Biochemist: The target is an SGNH/GDSL hydrolase family protein.

Target sequence: MKPLLALAVLAVLASCSASGTHDAAPSPSATASPSQSASLHSSGHPSGLTRVSVLGDSHSSWPGSWFERSVADGSVPGAALGVFSSHPGRTSIALQAWVAEATAQGGVVLVQAGTNDLLLDGAPPARAAQGVEQLVGAVSAHGAESVLVSVPPSATLGTATNQLNALLKAWAAAHGVPWLDVTSAVTAADGTWRPGLSDDGIHANASGGALMAEAARGQLPRLLAAM

Starting minibinder: MKIILIIDPEKVEEFIEENRELLLELLELAEERGEDSVKFEVRDSNDPDDKKVQIMMSVRRAATGKIMVYYYDFKKDKTETKELKE

Co-folded model of the target and the binder:
């Protein structure tokens, strides 16, 4: 214990984000180091780990996000954490600025964007989809493989979010881009969050993040092996 | 569990290294309450009129069993992930 304090006083607040939803703490053991020299652009490495980065917005960067709870915490078999390039509040167009960063380690880049195109720019789903599609194209132009990730639900823009996801899924299929569906378990039919999975209507809470992470863990090993 | 942490944001890594036991104790407390993480909002001011969050941080037991610290620095627009040894 150090008597000299260059640091400010810690103020402890009672948790107000715990809506009575709690899944147990996650299970153990992954490689501690992401510094393995896994293949930088191939998902077909049966003897090695695939480098997996994210290029995304707050859905990937918020505390408790599905990416933090899966690839970044070492719990996805066959994956090693690459670049964690997540930028709250950014549209698909703005995320272009970080493609070089997100692709710097090669391998596979998970692309998740479009919420802020709808929410902050008021873009119609077709324009948001074009922006996300161009972002995937930029990742490919930098020599990395892409996986396109489903867009999380929205309390206020559920219909538009459903439309965006339908467009992106169809585009991914038409262009041979794998589709990672992390949101089906957390999305109601109208594109809003299922009860208890978001506290602000925009971001997953701990329970929502855990469900989305389980979906990623369940799909990523197969997706990465096929690439 | 959410905690407001008032420190120099440039010293967050030093704080993590120097307060390992505190962070583990807070995580255990959160887990006893049925939560899986401790979330921190790092601010550089105790002024009640200055609520600007400089860093969002979480401490959580990963599915691997390792204790992980994740933080996002708004000013640098950077995400860091670290293992916290027990």
């Amino acid at each position: 214990m150090k008597p000299l304090l260059a640091l400010a006083v810690l103020a402890v607040l009672a948790s107000c984000s715990a809506s009575g939803t709690h899944d147990a703490a996650p299970s153990p053991s992954a490689t501690a180091s992401p510094s393995q020299s896994a293949s930088l652009h191939s998902s077909g490495h049966p003897s090695g780990l695939t480098r997996v980065s994210v290029l995304g917005d707050s859905h990937s960067s918020w505390p408790g996000s599905w990416f933090e709870r899966s690839v970044a915490d070492g719990s996805v078999p066959g994956a090693a954490l690459g670049v964690f390039s997540s930028h709250p509040g950014r549209t698909s167009i703005a995320l272009q600025a970080w493609v070089a960063e997100a692709t710097a380690q090669g391998g596979v880049v998970l692309v998740q964007a479009g919420t802020n195109d709808l929410l902050l720019d008021g873009a119609p789903p077709a324009r948001a989809a074009q922006g996300v599609e161009q972002l995937v194209g930029a990742v490919s132009a930098h020599g990395a493989e892409s996986v396109l990730v489903s867009v999380p639900p929205s309390a206020t823009l559920g219909t538009a979010t459903n439309q965006l996801n339908a467009l992106l899924k169809a585009w991914a299929a038409a262009h041979g881009v794998p589709w990672l569906d992390v949101t089906s378990a957390v999305t109601a039919a109208d594109g809003t969050w299922r009860p208890g999975l978001s506290d602000d209507g925009i971001h997953a809470n701990a329970s929502g993040g855990a469900l989305m992470a389980e979906a990623a863990r369940g799909q990523l090993p197969r997706l990465l092996a096929a690439m | 569990m959410k905690i407001i942490l008032i420190i120099d944001p440039e010293k967050v890594e030093e704080f993590i290294e120097e307060n390992r036991e505190l962070l583990l104790e807070l995580l255990e407390l959160a887990e006893e309450r049925g939560e899986d993480s401790v979330k921190f909002e790092v601010r550089d001011s105790n002024d009640p009129d200055d609520k600007k969050v400089q860093i969002m941080m979480s401490v959580r037991r990963a599915a691997t069993g390792k204790i992980m610290v994740y933080y996002y620095d708004f000013k640098k627009d950077k995400t860091e992930t670290k293992e916290l040894k027990e």

Structural biologist: All the structures and outcomes here are computed predictions, untested by experiment.

Biochemist: Are threonine in place of the binder's Lys66 and arginine in place of Tyr70 expected to increase affinity?

Structural biologist: No; a decrease is expected. Both sit on the fourth strand, where neither residue at 66 holds a target contact. Tyr70 rests against the target's Glu68. Arginine adds a salt bridge there and reaches the target's Phe84, but the binder shifts and its Ser58 loses a hydrogen bond to Glu68. Neither mutation can be blamed separately.

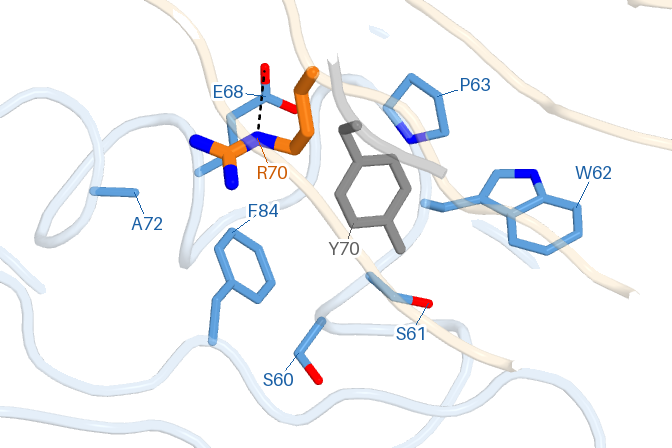
Arginine (orange) in place of Tyr70 (gray), with target residues including Glu68 and Phe84 in blue. Throughout, dashed lines are the polar contacts of just the one model drawn; the text goes by what most predictions agree on, which may be fewer bonds.

Biochemist: Is tyrosine alone in place of Lys66 predicted to strengthen or weaken binding?

Structural biologist: It is predicted to weaken it. The binder moves, but neither side chain steadily touches the target, so contacts leave this unexplained.

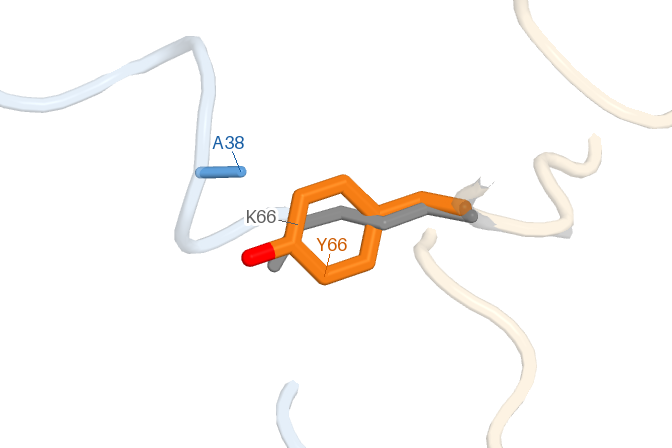
Tyrosine in place of Lys66 with target Ala38, the old binder overlaid on the new pose.

Biochemist: In which direction does isoleucine in place of Ala62 push binding?

Structural biologist: Sharply downward, in the prediction. Ala62, on the binder's third strand, lies against the target's Asp73. With isoleucine, no reliable bound arrangement emerges, suggesting too little room for a bulky, branched side chain.

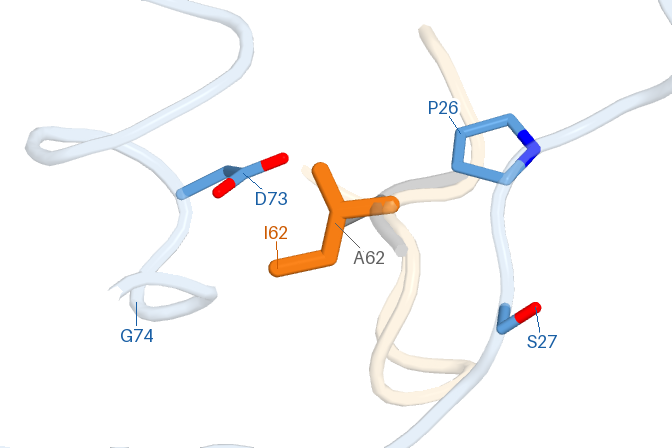
Isoleucine in place of Ala62, overlaid on the earlier pose with target Asp73 and Gly74.

Biochemist: Should aspartate in place of Glu18, with valine in place of Ala63, increase affinity?

Structural biologist: No; a large decrease is expected, and the binder's placement becomes uncertain. Glu18, in its first helix, has no stable target contact, while Ala63, in a loop, grazes the target's Asp73 and Ser75. Valine might distort that loop, or aspartate might unsettle the helix; this round cannot distinguish them.

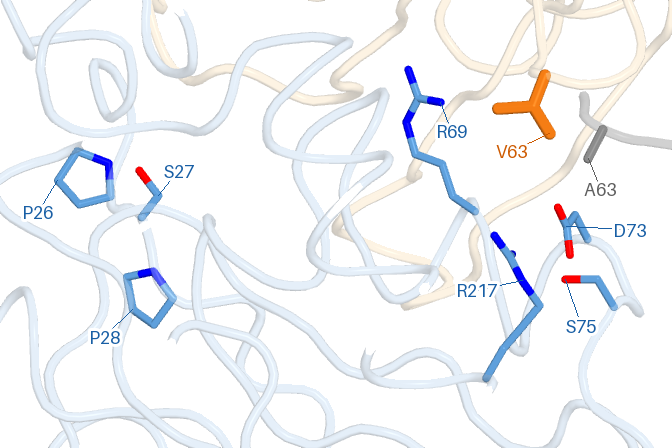
Valine in place of Ala63, with target Asp73 and Ser75.

Biochemist: Does glutamine in place of both Glu18 and Glu35 strengthen or weaken predicted binding?

Structural biologist: Neither; it stays about the same. These helix and loop positions lack lasting target contacts before and after, so their charges seem dispensable. We keep the starting design.

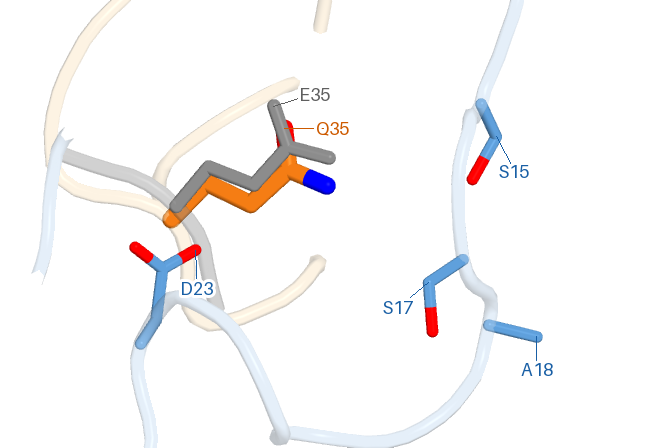
Glutamine in place of Glu35, with target Ser15, Ser17, Ala18 and Asp23.

Biochemist: Which way does glycine in place of Asp77 push binding?

Structural biologist: Steeply downward, as modelled. Asp77, on the binder's fifth strand, packs against and hydrogen-bonds to the target's His87. Glycine removes the side chain and makes the backbone more flexible. Either could explain why the variant has no convincing placement.

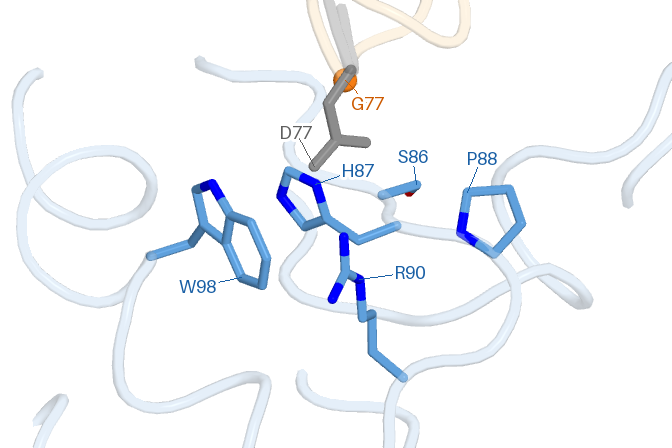
Glycine in place of Asp77, overlaid on the earlier pose with target His87 and Trp98.

Biochemist: Is aspartate in place of Glu35 expected to increase affinity?

Structural biologist: No real change is expected. The shorter acid brushes the target's Cys16, where glutamate had no regular partner. As the binder shifts, its Arg60, Ala63 and Asp77 gain packing against the target's Glu68, Ser75 and Trp98, respectively. Those extra contacts bring no clear benefit, and the mutation is dropped.

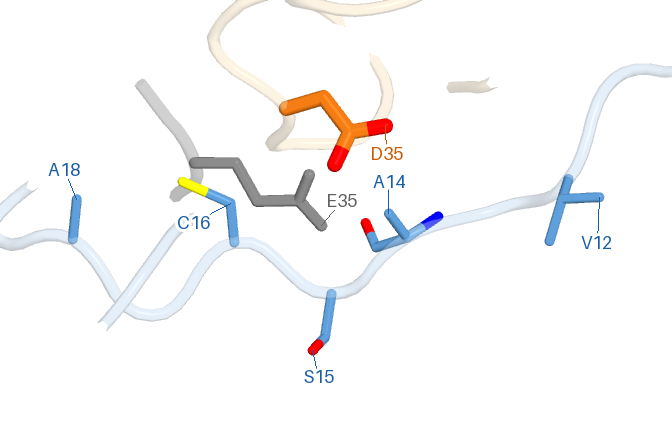
Aspartate in place of Glu35, with target Ser15 and Cys16.

Biochemist: Is serine in place of Gly34 predicted to strengthen or weaken binding?

Structural biologist: Neither; predicted binding is about level. This binder loop loses only a glancing touch with the target's His22, which apparently matters little. Glycine stays.

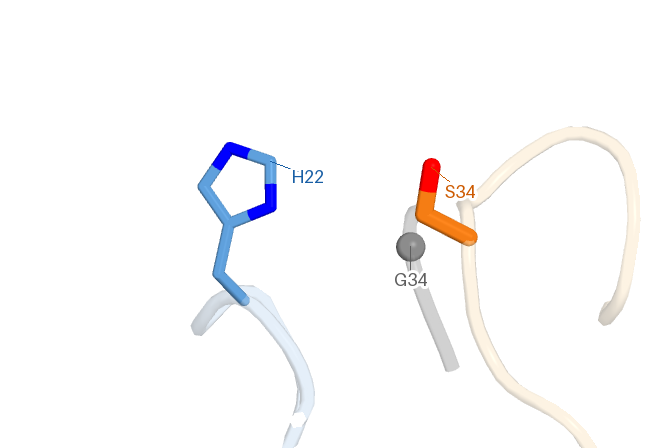
Serine in place of Gly34, with target His22.

Biochemist: In which direction does valine in place of Thr79 push binding?

Structural biologist: Downward, by the prediction. Thr79, on the fifth strand, sits against the target's Phe84, and the valine variant cannot be placed with confidence. Valine has a similar shape but a methyl where threonine has a hydroxyl, so polarity may matter, although no hydrogen bond to the target shows why.

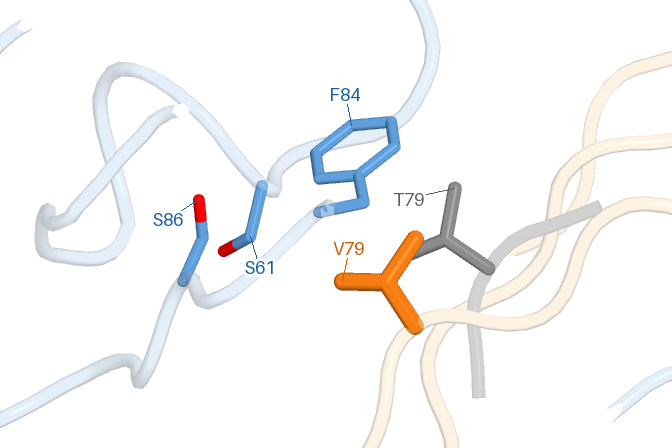
Valine in place of Thr79, with target Ser61, Phe84 and Ser86.

Biochemist: Would valine in place of Ile4 increase affinity?

Structural biologist: No; little change is expected. Ile4, on the binder's first strand, only skims the target's Leu10. The smaller valine loses that touch at no apparent cost, and we stay with the starting design.

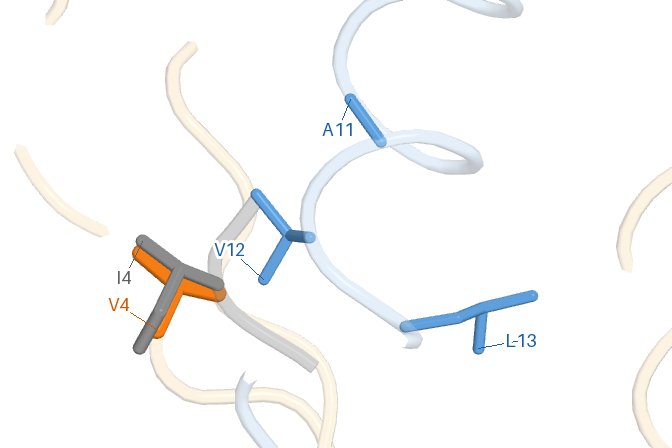
Valine in place of Ile4, with target Ala11, Val12 and Leu13.

Biochemist: Is tyrosine in place of Lys39 predicted to strengthen or weaken binding?

Structural biologist: It is predicted to strengthen it. Lys39, on the second strand, packs against the target's Pro63. Tyrosine keeps that contact and hydrogen-bonds to the target's Arg69, while the repositioned binder gains a salt bridge from its Arg60 to the target's Glu68. An aromatic ring plausibly suits the proline, and a neutral hydroxyl suits arginine better than another positive charge. This becomes the best design so far.

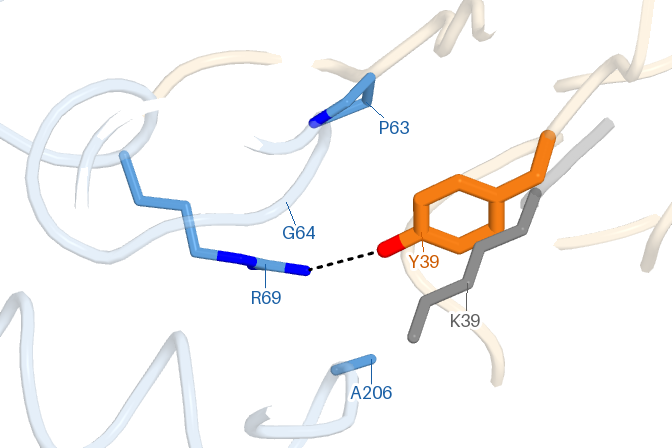
Tyrosine in place of Lys39, with target Pro63, Gly64, Arg69 and Ala206.

Biochemist: From there, where do glutamate in place of Ile4 and valine in place of Thr81 push binding?

Structural biologist: Upward, in the model, so both are carried forward. In the Tyr39 design, Ile4 shares a backbone hydrogen bond with the target's Leu10; glutamate keeps no steady contact. Thr81, on the fifth strand, only brushes the target's Ala72 and Phe84, whereas valine settles against the target's Leu81 and Phe84. That hydrophobic fit is a plausible cause, but the mutations come together.

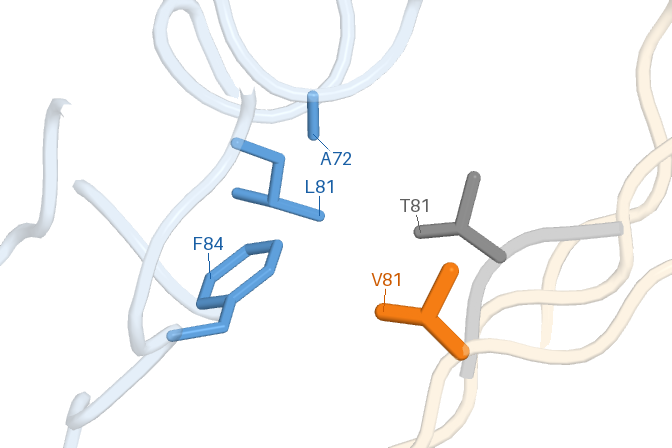
Valine in place of Thr81, with target Ala72, Leu81 and Phe84.

Biochemist: Are isoleucine in place of Leu22 and tyrosine in place of Glu35 expected to increase affinity?

Structural biologist: No; a large drop from the best design so far is expected, with no dependable bound arrangement. Neither Leu22, in the first helix, nor Glu35, in its loop, holds the target beforehand, so lost contacts do not explain it. Either mutation could be responsible.

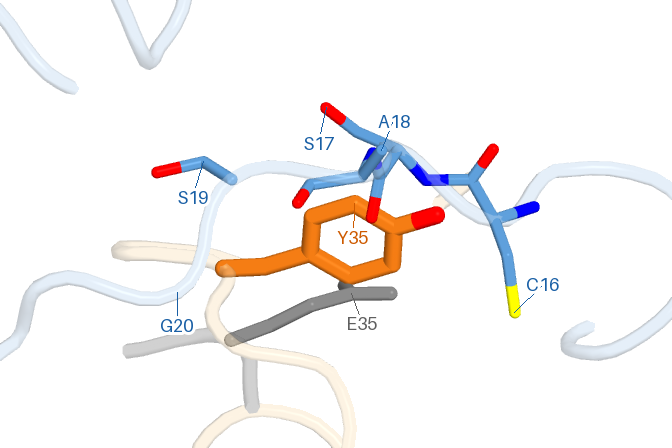
Tyrosine in place of Glu35, overlaid on the earlier pose with target Cys16 through Gly20.

Biochemist: Do lysine in place of Ser58 and tryptophan in place of Phe74 strengthen or weaken predicted binding?

Structural biologist: They weaken it. On the third strand, lysine trades serine's hydrogen bond with the target's Glu68 for a salt bridge, also reaching the target's Trp62 and Pro63 backbone. Phe74, in a loop, lies against Trp62, but tryptophan merely grazes the target's Ala24 and Pro26. The binder's Tyr39 also loses its bond to Arg69, and its Met56 leaves the target's Pro63. Together, the larger side chains seem to disrupt more than they add.

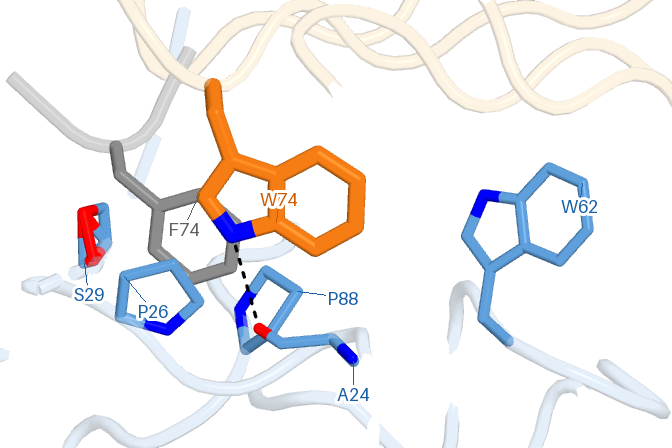
Tryptophan in place of Phe74, with target Ala24, Pro26 and Trp62.

Biochemist: In which direction does proline in place of Ala63 push binding?

Structural biologist: Upward, as computed, giving a new best design so far. Alanine only skims the target's Asp73 and Ser75, while proline rests firmly on Ser75. The binder shifts, and its Ser37 gains a hydrogen bond to the target's Arg69. Proline may hold the loop in a favorable shape, something the earlier valine would not do in the same way.

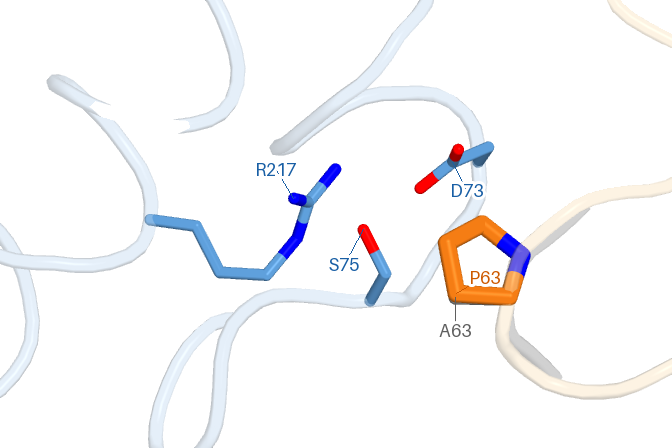
Proline in place of Ala63 with target Asp73 and Ser75, the old binder overlaid on the new pose.

Biochemist: Is tryptophan in place of Leu22 expected to increase affinity?

Structural biologist: No; essentially no change is expected. Leucine now lightly touches the target's Val9, and tryptophan finds no lasting partner. The helix seems to tolerate the bulk without using it, so leucine stays.

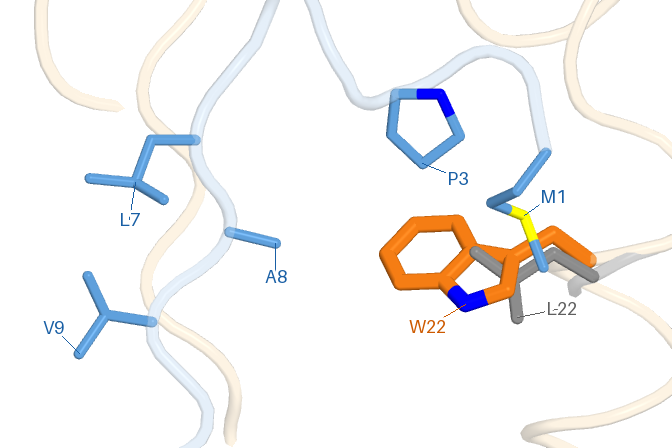
Tryptophan in place of Leu22, with target Leu7, Ala8 and Val9.

Biochemist: Is valine in place of Ile3 predicted to strengthen or weaken binding?

Structural biologist: Neither; predicted binding stays about the same. This first-strand position exchanges faint contacts with the target's Leu10, Ala11 and Val12 for faint ones with Ala8 and Leu10. Isoleucine is retained.

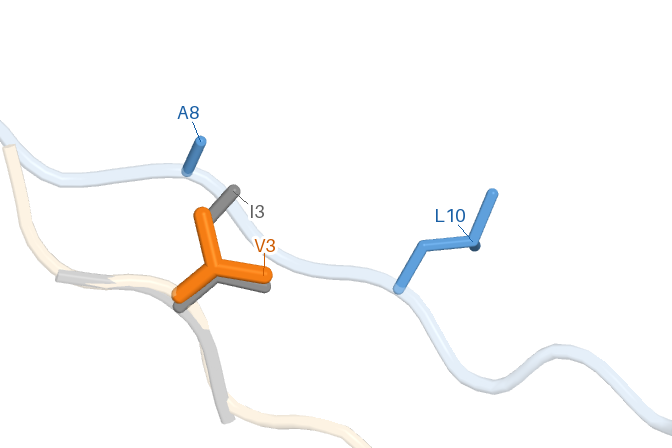
Valine in place of Ile3 with target Ala8 and Leu10, the old binder overlaid on the new pose.

Biochemist: Which design is best overall?

Structural biologist: The one carrying Glu4, Tyr39, Pro63 and Val81. It is predicted to bind far better than the starting design, with a confidently modelled interface.

Final sequence: MKIELIIDPEKVEEFIEENRELLLELLELAEERGEDSVYFEVRDSNDPDDKKVQIMMSVRRAPTGKIMVYYYDFKKDKTEVKELKE

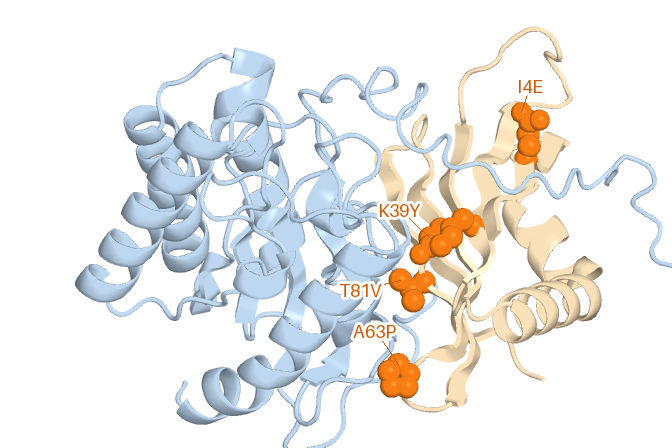
The final complex, with the target pale blue, the binder pale orange and the changed side chains as orange spheres.

Biochemist: What does this target want from a binder?

Structural biologist: The predictions favor strands that present polar groups to the target's charged helix. The binder's Asp36 forms a salt bridge with the target's Arg69, and its Ser37 and Tyr39 hydrogen-bond to that arginine. Binder Ser58 and Tyr70 meet target Glu68, while binder Arg60 pairs with target Asp73. Nearby, the predictions favor a small alanine at binder position 62 and proline at 63.

Nonpolar packing surrounds this center. The binder's Tyr39, Met56 and Phe74 cover the target's Trp62 and Pro63 loop. On the fifth strand, the favored residues are Asp77 against target His87, Thr79 against target Phe84, and Val81, though never assessed alone, against target Leu81 and Phe84.

The predictions disfavor bulk at binder position 62, glycine at 77, valine at 79 and tyrosine at 66. Both variants placing a long, positive side chain against the target's Glu68 also have weaker predicted binding, although each carries a second mutation. A new salt bridge is no guarantee of improvement when existing contacts are lost.